Side-chain swaps in a nanobody directed at a tick CUB domain

The starting design was a 122-residue nanobody (VHH) whose CDR3 lay along a strand of its target, a CUB domain-containing protein from Ixodidae. All structures and outcomes described here were predicted by computation, and none was measured in an experiment.

Target sequence: MEFITTPRFPDDYPPNTDCVWIIEPDVWGTQVKLNFSSFSLEDNCSVDWLDVKSGSNGLAPSVNHYCGQRNPSTLIGTAFMLIFHSDSVGSAKGFNISISAVGLGE

Starting design: QVQLVESGGGLVQAGGSLRLSCAASGSPISRLVMGWYRQAPGKQRELVAVINGNGGTDYADSVEGRSTISSDNAKNTVYLQLSSLKPEDTAVYYCNAYRYLRRFAAPSPMYWGQGTQVTVSS

Co-folded model of the target and the binder:
Amino acid sequence: MEFITTPRFPDDYPPNTDCVWIIEPDVWGTQVKLNFSSFSLEDNCSVDWLDVKSGSNGLAPSVNHYCGQRNPSTLIGTAFMLIFHSDSVGSAKGFNISISAVGLGE
Amino acid sequence: QVQLVESGGGLVQAGGSLRLSCAASGSPISRLVMGWYRQAPGKQRELVAVINGNGGTDYADSVEGRSTISSDNAKNTVYLQLSSLKPEDTAVYYCNAYRYLRRFAAPSPMYWGQGTQVTVSS
Repeated sequence: MEFITTPRFPDDYPPNTDCVWIIEPDVWGTQVKLNFSSFSLEDNCSVDWLDVKSGSNGLAPSVNHYCGQRNPSTLIGTAFMLIFHSDSVGSAKGFNISISAVGLGE
Repeated sequence: QVQLVESGGGLVQAGGSLRLSCAASGSPISRLVMGWYRQAPGKQRELVAVINGNGGTDYADSVEGRSTISSDNAKNTVYLQLSSLKPEDTAVYYCNAYRYLRRFAAPSPMYWGQGTQVTVSS
């Protein structure tokens, strides 16, 4: 099981930050599970957000666009691209996402 | 530190063509995923084309069939060729890059150029 976090987590994330993660399974044909163990972004959804795409590039379909304090539901898929954005003002604790593999038909 | 410098914008008549260039420094482009975004006045920035280090490409529906993204590793430069330009294509075009990190690696920063203006007159 691996984790990804906003920079400086659990301290407040830095301003003016754009980060990307590409999450793919180690084994071809399997899936990955994203579980949000912590999620807190600044309440203004136009300025601080996490976008989750179902695929490995920025033109892949967006699954969800997250912001604010509500913990997202667990996601399962074959690949994800996560893009985190923060602007010049406002901050929060950020997020901690656990990542695990899910076997096909198992 | 990856730095990106765009060029090639300007004023063009509808139906015309332009080639935008994005010169990268600080990393070989073969290690980057690079793309072009655009932002029209009062609109949100939108991704229009992307190219990965292996040469794989993808395009937004709004420019598919009218654009080509390509790379030149020797010049460490990515190009966006736009053709059949419409007034709706008027925007500031931004080059973007990030490193493709295998597995559940530490995040890559996204790098941005300062933008180049494209204006399409009717």

Residues were numbered sequentially along each chain, without an antibody scheme. Binder S108 and M110 formed backbone hydrogen bonds with target V20 and D18, respectively. Around this pairing, binder Y98, Y100, F104, P107 and M110 covered a largely hydrophobic surface, while binder L47 and D58 met the target loop bearing L59. Each new design was compared with the best so far, termed the reference.

1. Swapping Y to F at position 98 was predicted to be harmful. The CDR3 tyrosine had rested against target V20 and M81, and without its hydroxyl the nanobody could not be placed reliably. The hydroxyl therefore seemed to matter, although no partner for it was identified.

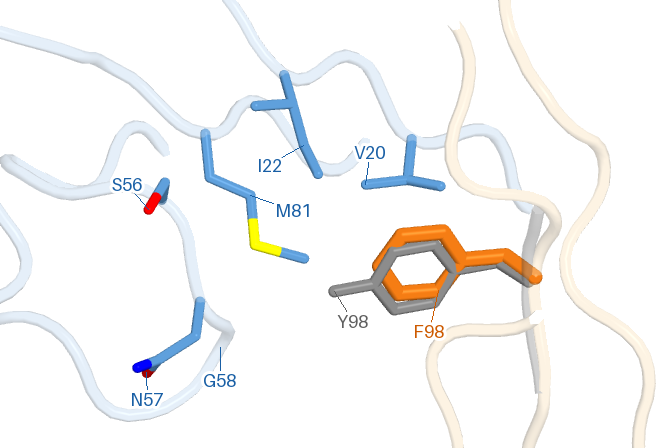
Y to F at position 98, with the old side chain gray, the new one orange and target residues including V20 and M81 blue. Throughout, dashed lines are the polar contacts of just the one model drawn; the text goes by what most predictions agree on, which may be fewer bonds.

2. With V to S at position 50, the modelled interface deteriorated. This CDR2 valine had only grazed target N57 and L59, yet the serine design found no dependable binding arrangement. A small polar group may have been a poor neighbour for the leucine.

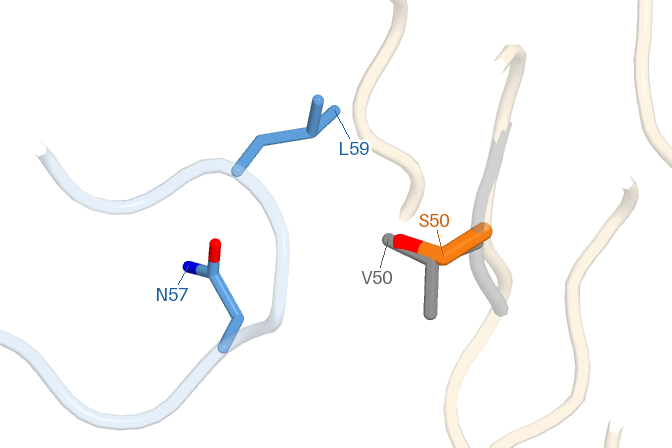
V to S at position 50, beside target N57 and L59.

3. The swap of S to D at position 108 was predicted to be harmful. Serine had paired with the backbone of target V20, whereas aspartate left the docking uncertain. Its charge and low strand propensity plausibly disfavoured that pairing.

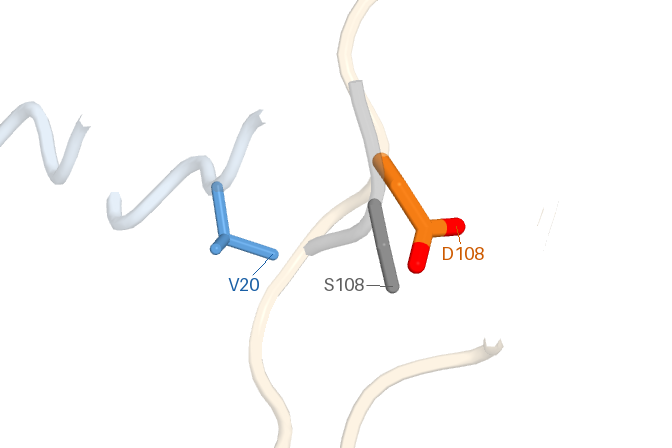
S to D at position 108, beside target V20.

4. After P to Y at position 109, the modelled interface improved. Proline had brushed target D18 and C19; tyrosine lay against P7, T17 and C19, its ring probably covering surface that proline could not reach. Binder D58 also gained a hydrogen bond to target N57. This design became the reference.

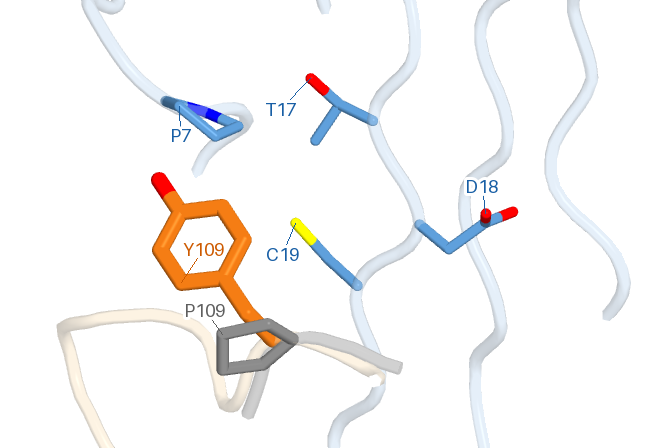
P to Y at position 109, with target P7, T17, D18 and C19.

5. Changing F to I at position 104 was predicted to be harmless. In this reference, the CDR3 phenylalanine only skimmed target F3, I4 and W21, and isoleucine skimmed the latter two. Little contact was at stake, and the swap was not retained.

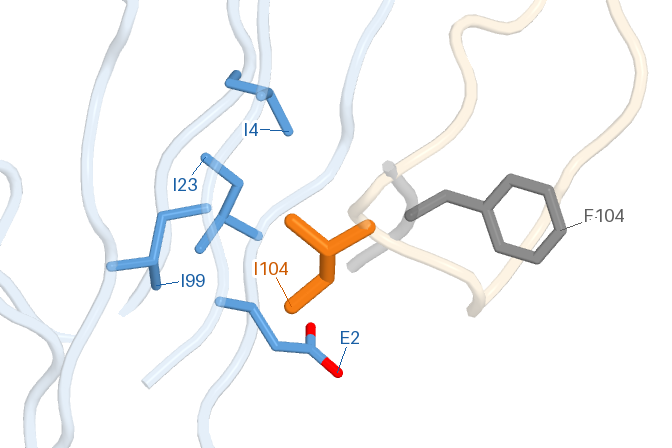
F to I at position 104, with target E2, I4, I23 and I99.

6. Together, L to I at position 101, R to S at position 102 and S to T at position 108 were predicted to be harmful. The first two positions touched the target lightly before and after. Threonine kept the backbone bond to target V20 and added packing there, so the contacts did not explain the decline.

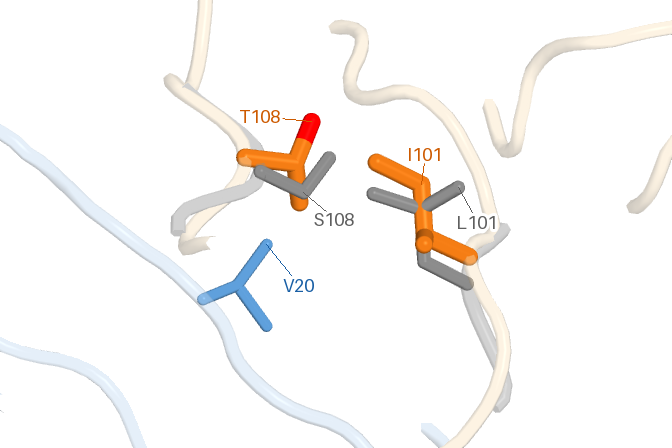
S to T at position 108 and L to I at position 101, with target V20.

7. When L to Q at position 101, A to G at position 105 and Y to P at position 109 were combined, the modelled interface deteriorated. Tyrosine's packing against target P7, T17 and C19 disappeared, as did the contacts of binder D58 with target N57 and binder M110 with target I83. Losing the ring was a likely cause, though not isolated here.

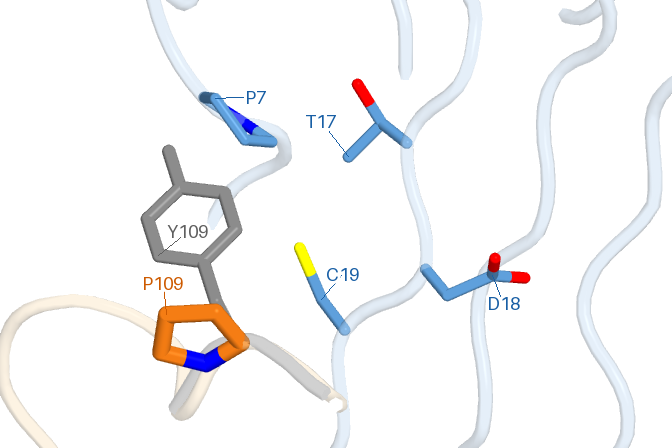
Y to P at position 109, with target P7, T17, D18 and C19.

8. Swapping Y to D at position 109 was predicted to be very harmful. Aspartate gave up the ring's packing and merely grazed target D18 and C19, possibly bringing like charges together. New contacts from binder V50 and F104 did not compensate.

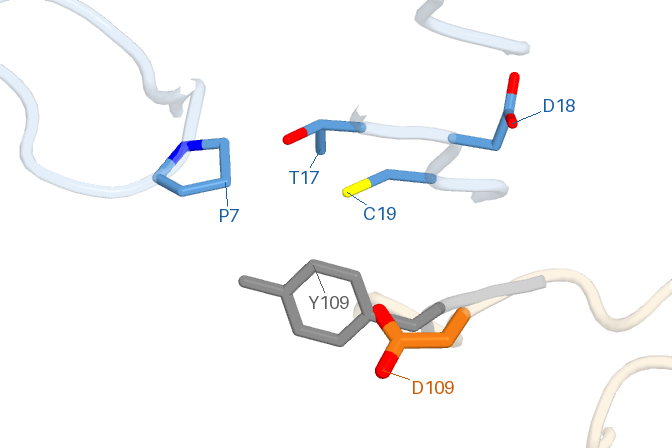
Y to D at position 109, with target P7, T17, D18 and C19.

9. With P to M at position 107, the modelled interface improved greatly. Methionine kept proline's contacts with target C19 and W21 and also reached P7. Binder A105 gained a backbone bond to target I22 and binder F104 met target E24, although binder Y100 lost its hold on target I22 and E24, and binder M110 left target I83. A longer side chain and freer backbone may have let CDR3 settle better. This design became the reference.

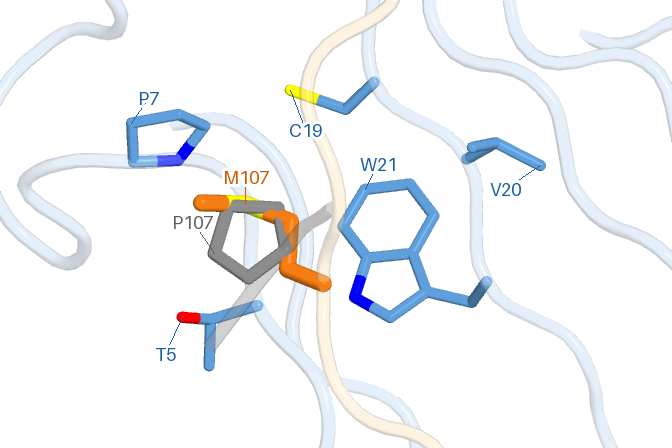
P to M at position 107, with target P7, C19 and W21.

10. The combination of I to V at position 29, V to Y at position 50 and L to Q at position 101 was predicted to be helpful. Where valine had brushed target L59, tyrosine packed against both N57 and L59. The other two positions made no lasting contact, leaving tyrosine the likeliest, though unproven, contributor. All three swaps entered the reference.

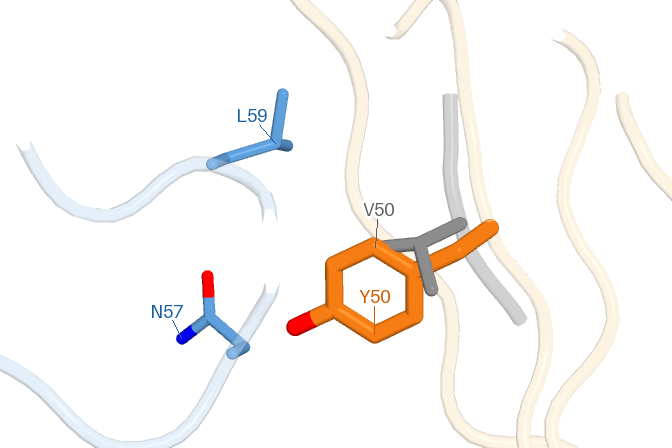
V to Y at position 50, beside target N57 and L59.

11. Following A to R at position 105, the modelled interface deteriorated. Alanine had made only light contacts in this reference. Arginine formed salt bridges with target E2 and D26, hydrogen-bonded to the target backbone and lay against E2, I23 and I99. Binder F104 lost those same three partners, suggesting that its displacement cost more than arginine supplied.

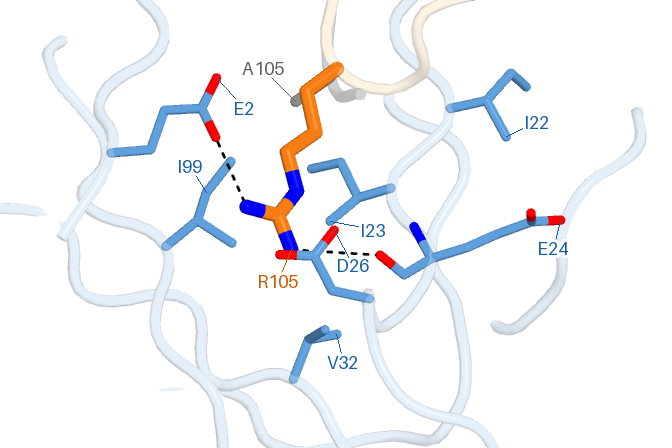
A to R at position 105, with target E2, I23, D26 and I99.

12. Reverting Y to P at position 109, on its own, was predicted to be harmful. Packing against target T17 and C19 gave way to glancing contact with D18 and C19, which supported a direct role for the tyrosine.

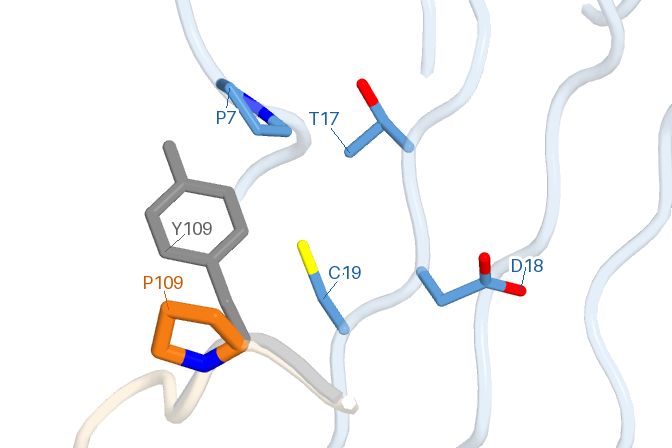
Y to P at position 109, beside target T17, D18 and C19.

13. The swap of D to N at position 58 left the modelled interface about as good as before. Contact with target L59 loosened, but this CDR2 site apparently did not need a charge. The reference kept aspartate.

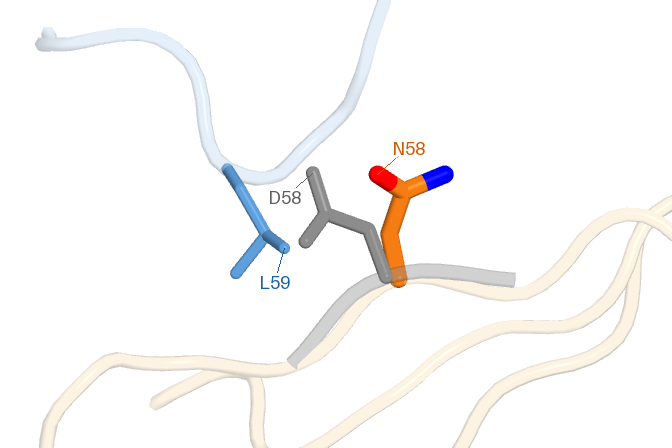
D to N at position 58, beside target L59.

14. Changing F to P at position 104 was predicted to be harmless. Phenylalanine had covered target E2, I23, E24 and I99, whereas proline only skimmed E2, I22 and D26. Binder Y98 gained contact with target I22. The ring thus seemed dispensable, and its displacement alone probably did not explain design 11. The reference was unchanged.

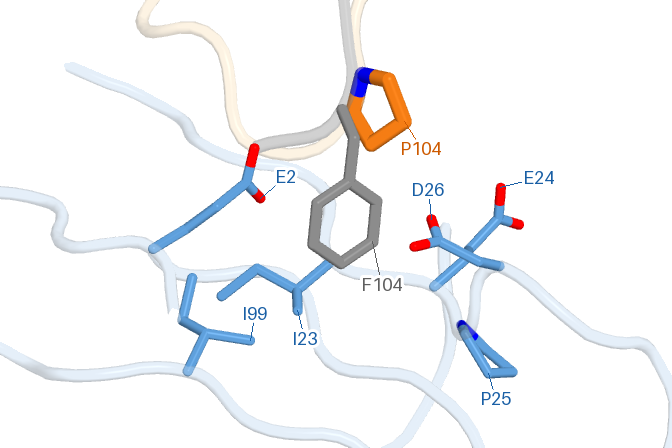
F to P at position 104, with target E2, I23, E24 and I99.

15. With R to G at position 102, Y to P at position 109 and M to L at position 110, the modelled interface deteriorated sharply. Position 102 had no stable contact either way. Leucine kept the backbone bond to target D18 but lost V20, the tyrosine's packing vanished, and binder M107 lost target P7. These neighbouring losses may have compounded one another.

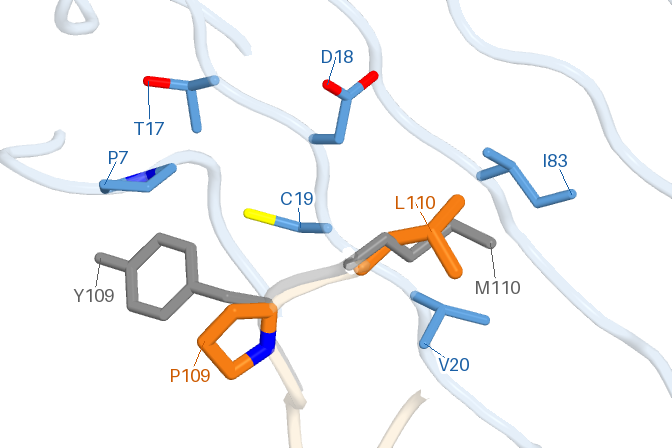
M to L at position 110 and Y to P at position 109, with target T17, D18, C19 and V20.

16. Swapping R to Q at position 103 was predicted to be harmless. Neither side chain engaged the target consistently, which probably explained the tolerance. The swap was not carried forward.

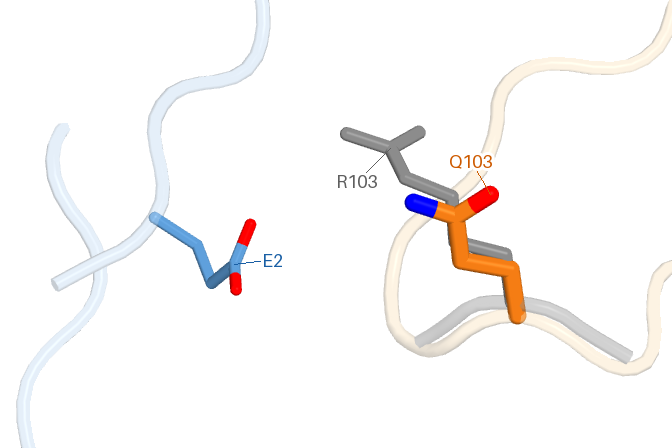
R to Q at position 103, with target E2.

17. The swap of A to D at position 105 was predicted to be very harmful. Alanine had sat lightly among target I4, W21, I22, I23 and I99. Aspartate pressed against the acidic target E2, so repulsion and a charge in hydrophobic surroundings were both plausible penalties.

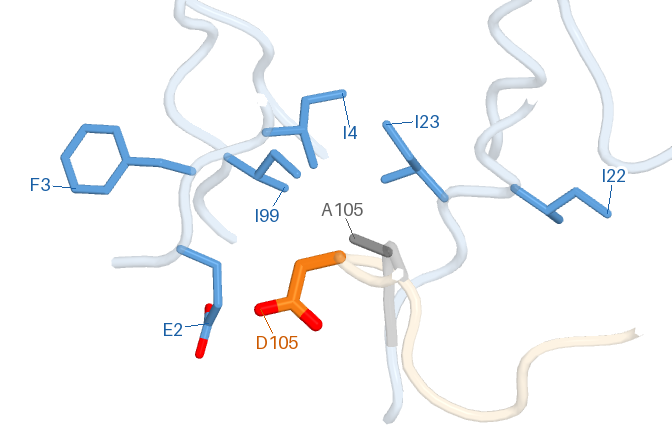
A to D at position 105, with target E2, I4, I23 and I99.

18. After D to Y at position 58, Y to S at position 59 and F to L at position 104, the modelled interface deteriorated. Position 58 loosened against target L59, and position 59 remained marginal. The new leucine kept target I23 and E24 but lost E2 and I99. Since position 104 had tolerated other swaps, the CDR2 changes may have been responsible.

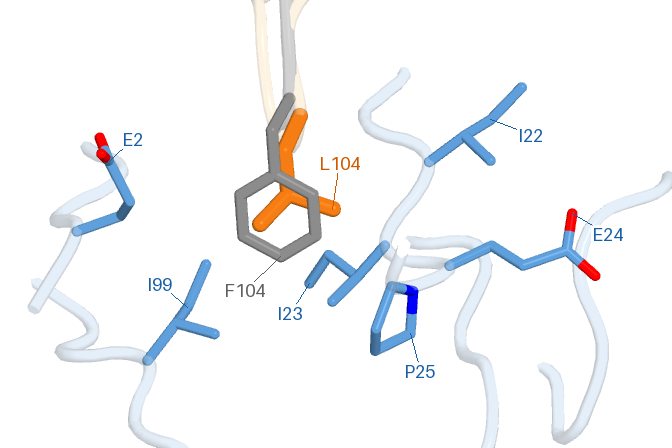
F to L at position 104, with target E2, I23, E24 and I99.

Design 10 was the best overall, with a confidently modelled interface that improved greatly on the start. It carried V29, Y50, Q101, M107 and Y109.

Final design: QVQLVESGGGLVQAGGSLRLSCAASGSPVSRLVMGWYRQAPGKQRELVAYINGNGGTDYADSVEGRSTISSDNAKNTVYLQLSSLKPEDTAVYYCNAYRYQRRFAAMSYMYWGQGTQVTVSS

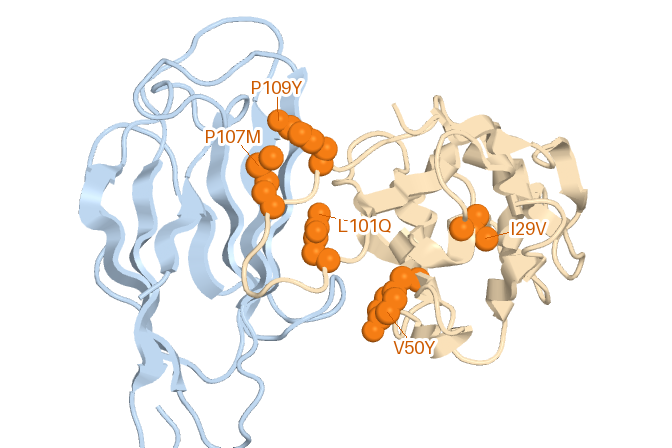
The final complex, with the target pale blue, the binder pale orange and side chains that differ from the start as orange spheres.

Overall, the predictions favoured a CDR3 that paired its backbone with target D18 and V20 and covered the adjoining surface with large, uncharged side chains. In the binder, this meant methionine at 107, serine at 108, tyrosine at 109 and probably methionine at 110, supported by tyrosine rather than phenylalanine at 98. The target loop from N57 to L59 offered a second patch, met by binder L47, Y50 and either aspartate or asparagine at 58. Binder positions 103 and 104 tolerated the single swaps tried, while 105 did best as a small, neutral alanine. The predictions disfavoured aspartate at 105, 108 or 109, arginine at 105, proline at 107 or 109, and serine at 50.